# Designing a minibinder against a DUF4926 protein

The surface we are looking at is mostly beta strands and their connecting loops, with hydrophobic side chains lying among polar and charged ones. It belongs to our target, a DUF4926 domain-containing protein from unclassified Nitrospirota, and a 71-residue minibinder covers it.

The target sequence, possibly one domain of the protein: MSSVKVNDLDLNSPESIRVNLEKFPGERVTLSLIGGGELQGVVNKVGATTLYITELTGKEFFDAIVRLDHISAITVKMRNK

The starting binder: SLEPSDFPLRFKGDPPPEVRRLIVENLRAMIREFPPEMLRVPGIEVEYFMSPDGREVAVILHLRRPGAPPQ

Predicted starting complex, target first:
């Protein structure tokens, strides 16, 4: 049996955000953006400056691309092995 | 090279020129990390959020997943 665990990341810099997100492909995250934007979905690919996220809550057939340096907070939902 | 004007983008709202410039600068940086064919789909929507001080915008590119059924 596995359980899912929500884990808040303390992200102090863009490179810390990228490094942490690269550990969690396939995990469901909630992103807060500067300016008050919010987005929830599955981490698909972490690029040098961007994040590709899929399975968006409320937008079933859409993916999104956001800049890593505009992410102000991340909550990660992790599967427990 | 590739520019935001090379793609069929729709902007949410009606950003004034100075905000549109910031959005375009963001898009230019973002589109260079992806294969052009991934971005040449109809209906790409650009959503933006202005920072509290008005000097930055956060941008979300919404892409309809390739192969998704038509609405």
């Amino acid at each position: 049996m596995s359980s899912v665990k929500v884990n808040d990341l303390d992200l102090n810099s863009p490179e810390s955000i990228r490094v942490n997100l690269e550990k969690f492909p396939g995990e469901r995250v909630t992103l807060s953006l500067i300016g008050g934007g919010e987005l929830q979905g599955v981490v698909n690919k972490v690029g040098a400056t961007t994040l590709y996220i899929t399975e968006l809550t409320g937008k079933e057939f859409f993916d999104a691309i956001v800049r890593l340096d505009h992410i102000s907070a991340i909550t990660v939902k992790m599967r427990n092995k | 090279s590739l520019e935001p004007s090379d793609f069929p983008l729709r902007f949410k709202g009606d950003p004034p020129p100075e905000v549109r410039r910031l959005i375009v600068e963001n898009l230019r940086a973002m589109i260079r990390e992806f294969p052009p064919e991934m971005l040449r789909v109809p209906g790409i929507e650009v959503e933006y959020f202005m920072s509290p001080d008005g000097r930055e915008v956060a941008v979300i590119l919404h892409l309809r997943r390739p192969g998704a059924p038509p609405q």

All the structures and binding effects here are computed, and would need experiments to confirm them. Each step makes one replacement in the parent sequence, the best design so far, and only an improvement is carried forward.

Step 1. We begin with tyrosine in place of Leu63, which sits on the binder's third strand, pairs its backbone with target Asp63 and rests against target Ile65. The predicted effect is unfavorable, so leucine stays. Tyrosine keeps the backbone bond but leans on Asp63 instead of Ile65, and binder Glu45 loses its salt bridge to target Lys59. These losses together may account for the drop.

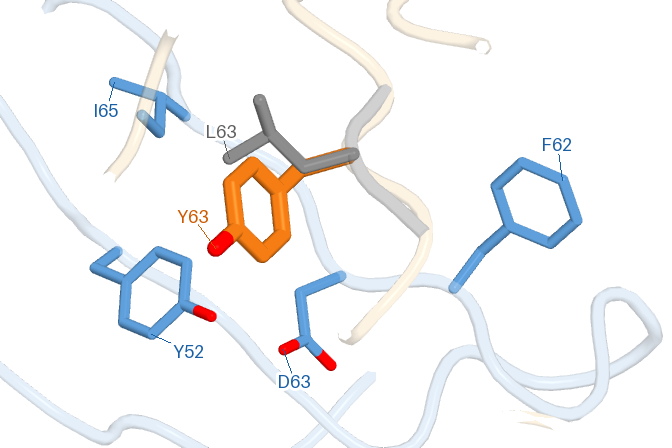
Tyrosine (orange) in place of Leu63 (gray), with target Tyr52, Phe62, Asp63 and Ile65 in blue. Here and below, any dashes link polar atoms that lie close in one sampled model; the text counts only contacts that most of the models share.

Step 2. Next comes lysine in place of Ala68, a loop residue touching target Phe61. Predicted binding is steady. Lysine finds no lasting partner, and binder Pro69 also leaves Phe61, suggesting that these loop contacts contribute little.

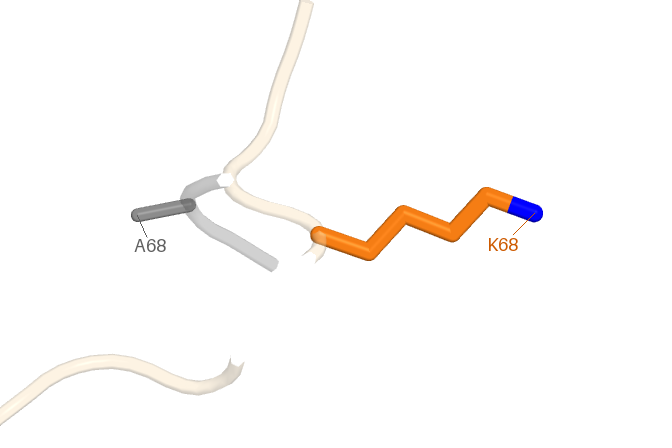
Lysine in place of Ala68, with the old binder overlaid on the new pose and no target residue near enough to draw.

Step 3. Now take methionine in place of His62, a third-strand residue lying against target Lys59 and Phe62. Here the replacement keeps modelled binding steady. Methionine holds both contacts and adds target Leu56, while the Lys59 salt bridge passes from binder Glu45 to Glu47. It looks like an even exchange.

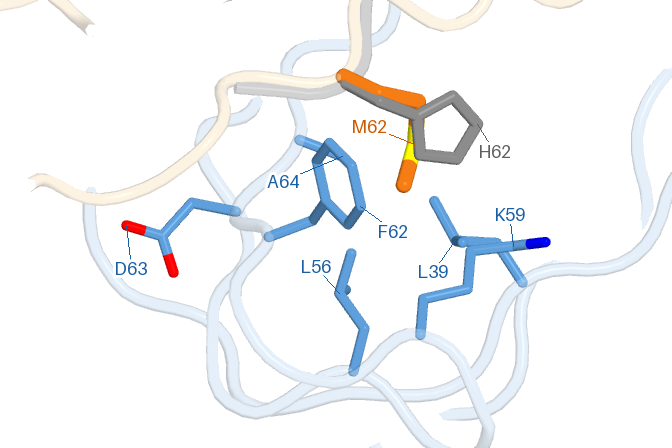
Methionine in place of His62, near target Leu56, Lys59 and Phe62.

Step 4. We try arginine in place of Leu63, the neighbor of target Asp63 and Ile65. Carrying it, the binder is unchanged in predicted binding. The backbone bond survives, and arginine trades Ile65 for a salt bridge to Asp63 and a hydrogen bond to target Tyr52. Those polar links probably offset the lost packing.

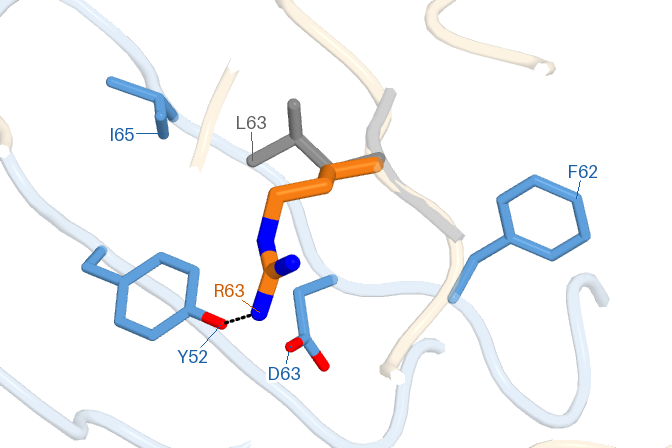
Arginine in place of Leu63, near target Tyr52, Asp63 and Ile65.

Step 5. On the same strand, phenylalanine goes in place of Leu61, which meets target Ile65 through both packing and a backbone hydrogen bond. The prediction is no effect. Only the backbone bond remains, and contacts elsewhere are both gained and lost. Strand pairing may matter more here than the side chain.

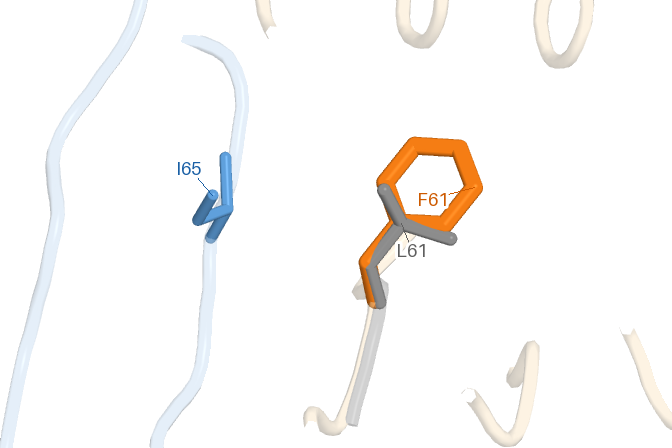
Phenylalanine in place of Leu61, beside target Ile65.

Step 6. Consider tyrosine in place of Phe34, a loop residue resting on target Thr50 and Ile65. Predicted binding is higher, and this becomes the parent sequence. Tyrosine keeps both contacts, reaches target Tyr52 and hydrogen-bonds to Thr50, although binder Arg65 loses its salt bridge to target Asp63. A ring with a polar tip plausibly suits this mixed patch, at least in this sequence.

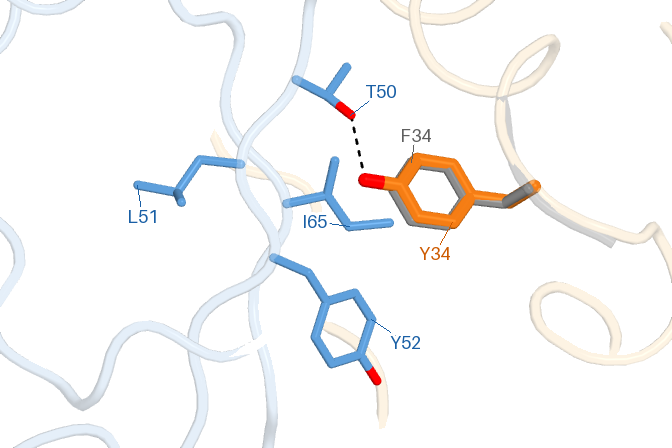
Tyrosine in place of Phe34, near target Thr50, Tyr52 and Ile65.

Step 7. In the first helix, we put leucine in place of Asn26, which hydrogen-bonds to target Arg67. This raises predicted binding, so Leu26 joins Tyr34 in the parent sequence. Leucine lies against Arg67, which gains a salt bridge from binder Glu25. Binder Glu33 and Tyr34 add packing, while Met30 gives some up. Arginine has a hydrocarbon stem and a charged tip, and the gain may come from giving each a partner.

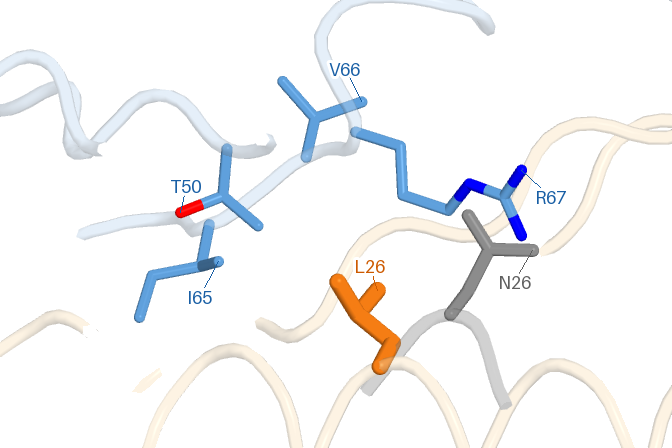
Leucine in place of Asn26, with the old binder overlaid on the new pose, near target Thr50, Ile65, Val66 and Arg67.

Step 8. Now it is phenylalanine in place of Leu63, still bonded to target Asp63 and touching Ile65. Against the parent sequence, the binder is unchanged in computed binding. The ring preserves those interactions and nestles against target Tyr52 and Asp63. Binder Arg65 gains polar links, but binder His62 leaves target Lys59 and Phe62, so gains and losses may cancel.

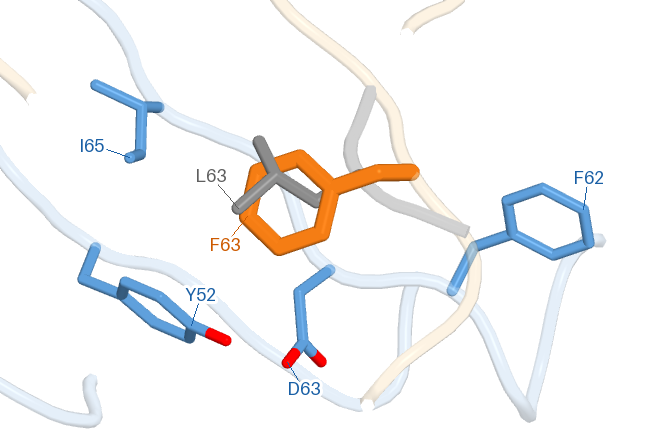
Phenylalanine in place of Leu63, near target Tyr52, Asp63 and Ile65.

Step 9. Back on the first helix, glutamate goes in place of Ala29, which only grazes target Thr49 and Thr50. No effect is predicted. Glutamate lies against target Arg67 and forms a salt bridge, perhaps redundant because binder Glu25 already supplies one.

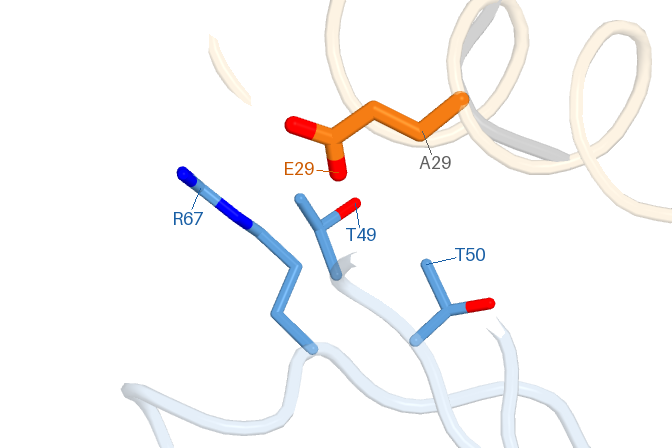
Glutamate in place of Ala29, near target Thr49, Thr50 and Arg67.

Step 10. Take phenylalanine in place of His62, the partner of target Lys59 and Phe62. Expected binding is steady. The ring retains both and extends to target Leu39, Leu56 and Ala64. The contacts do not explain why this extra packing brings no gain.

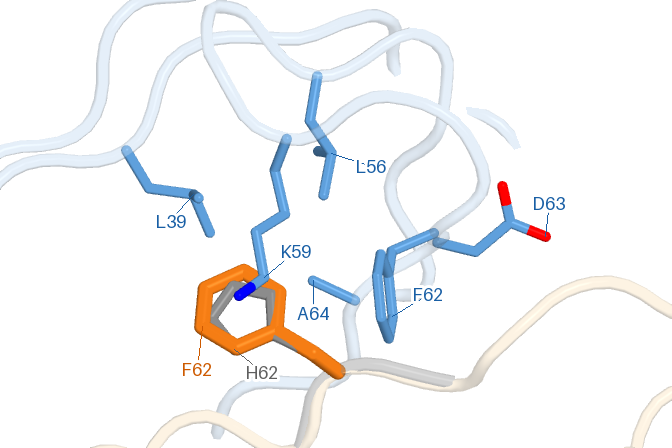
Phenylalanine in place of His62, among target Leu39, Leu56, Lys59, Phe62 and Ala64.

Step 11. What about tyrosine in place of His62, against the same target Lys59 and Phe62? It keeps predicted binding steady. Tyrosine touches that pair plus target Leu56 and Ala64. With methionine and both rings matching histidine, the position seems tolerant of bulky side chains.

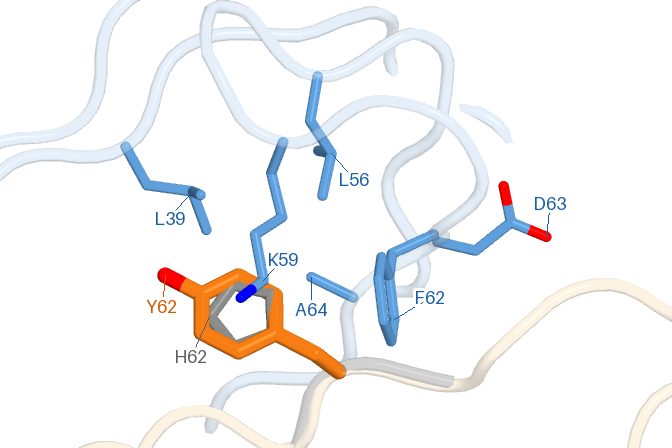
Tyrosine in place of His62, among target Leu56, Lys59, Phe62 and Ala64.

Step 12. Next is phenylalanine in place of Tyr34. By now the tyrosine touches target Lys45, Tyr52 and Ile65, and hydrogen-bonds to Thr50 and the backbone of Gly47, Thr50 and Tyr52. Carrying this reversal, the binder is unchanged in predicted binding, and tyrosine stays. Phenylalanine loses the hydrogen bonds but still contacts all those residues. The hydroxyl's earlier advantage may therefore depend on context, since the binder now has Leu26.

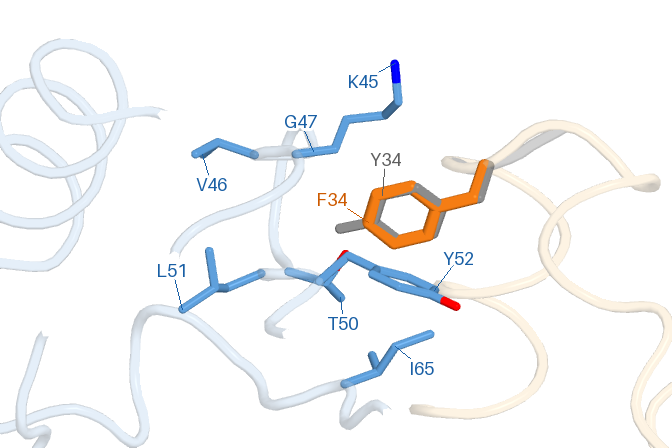
Phenylalanine in place of Tyr34, among target Lys45, Gly47, Thr50, Tyr52 and Ile65.

Step 13. We put phenylalanine in place of Arg64, a third-strand residue leaning on target Phe62. The computed result is no effect. The ring adds target Phe61, but binder Arg65, Ala68 and Pro69 lose their packing there, while Arg65 regains its salt bridge to target Asp63. One way of covering Phe61 apparently substitutes for another.

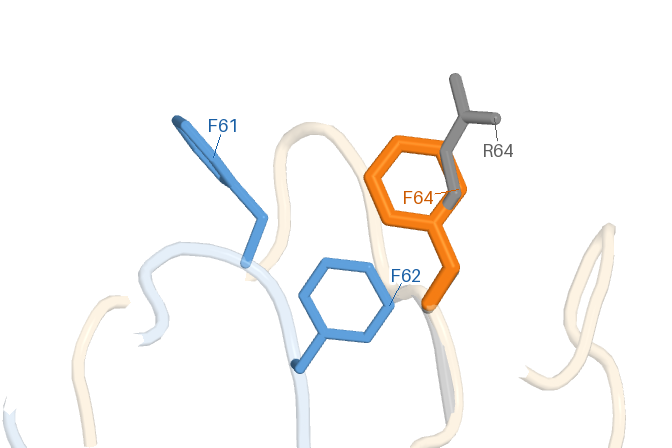
Phenylalanine in place of Arg64, beside target Phe61 and Phe62.

Step 14. Here is histidine in place of Ser51, a loop residue just brushing target Gly35. Modelled binding is steady. Histidine makes equally faint contact, probably because this position lies at the rim of the interface.

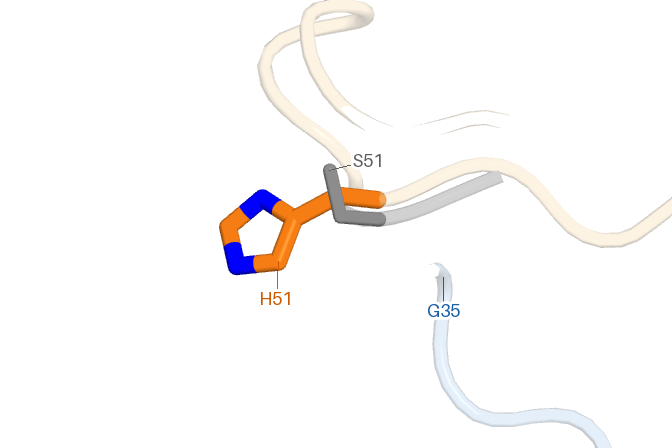
Histidine in place of Ser51, near target Gly35.

Step 15. Lysine goes in place of Arg65, a loop residue that bonds to the backbone of target Phe61 and touches target Phe61, Phe62 and Asp63. This keeps predicted binding steady. Lysine reproduces those contacts, so either long, positive side chain seems to serve.

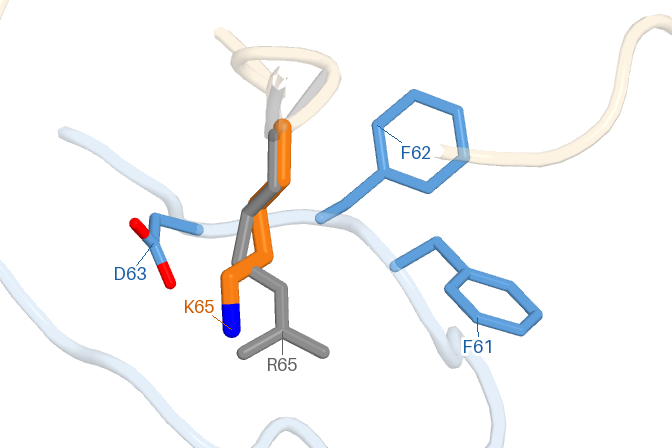
Lysine in place of Arg65, beside target Phe61, Phe62 and Asp63.

Step 16. We turn to lysine in place of Glu56, a loop residue against target Ile34. With it, the binder is unchanged in expected binding. Lysine only skims target Ile34 and Gly35, suggesting that neither the old contact nor its charge matters much.

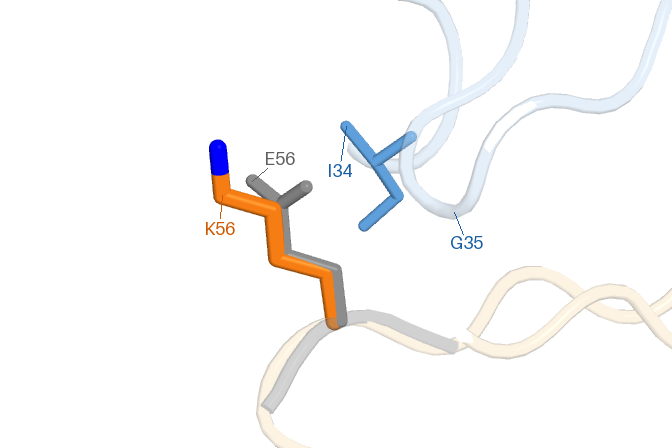
Lysine in place of Glu56, near target Ile34 and Gly35.

The best design is therefore the one from step 7, with tyrosine in place of Phe34 and leucine in place of Asn26. It is predicted to bind far better than the starting binder, and its interface is modelled with confidence.

Its sequence: SLEPSDFPLRFKGDPPPEVRRLIVELLRAMIREYPPEMLRVPGIEVEYFMSPDGREVAVILHLRRPGAPPQ

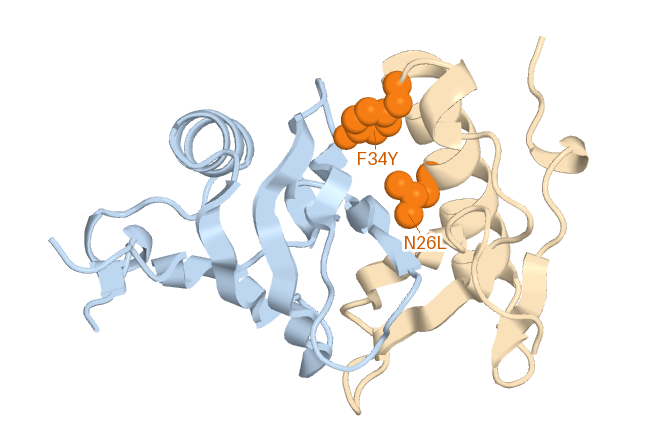
The final complex, with the target pale blue, the binder pale orange and binder Leu26 and Tyr34 as orange spheres.

So what does this target want? The predictions favor a paired strand, with binder positions 61, 63 and 65 bonding to the backbone of target Ile65, Asp63 and Phe61. Binder Phe49, Ala58 and Ile60 cover the hydrophobic patch around target Leu33, and binder Glu33 hydrogen-bonds around target Thr49, though no step tests these residues.

Among side chains, the predictions favor hydrophobic leucine at binder position 26, with an acidic neighbor for target Arg67. At binder position 34 they favor an aromatic ring, with tyrosine ahead alongside Asn26 and about level with phenylalanine alongside Leu26. Binder position 62 accepts varied bulky residues, and 63 accepts leucine, phenylalanine or arginine. The thing to avoid is tyrosine at 63, which gives up target Ile65 without a new polar bond. Extra contacts alone, or changes at the rim, bring no predicted gain in these steps.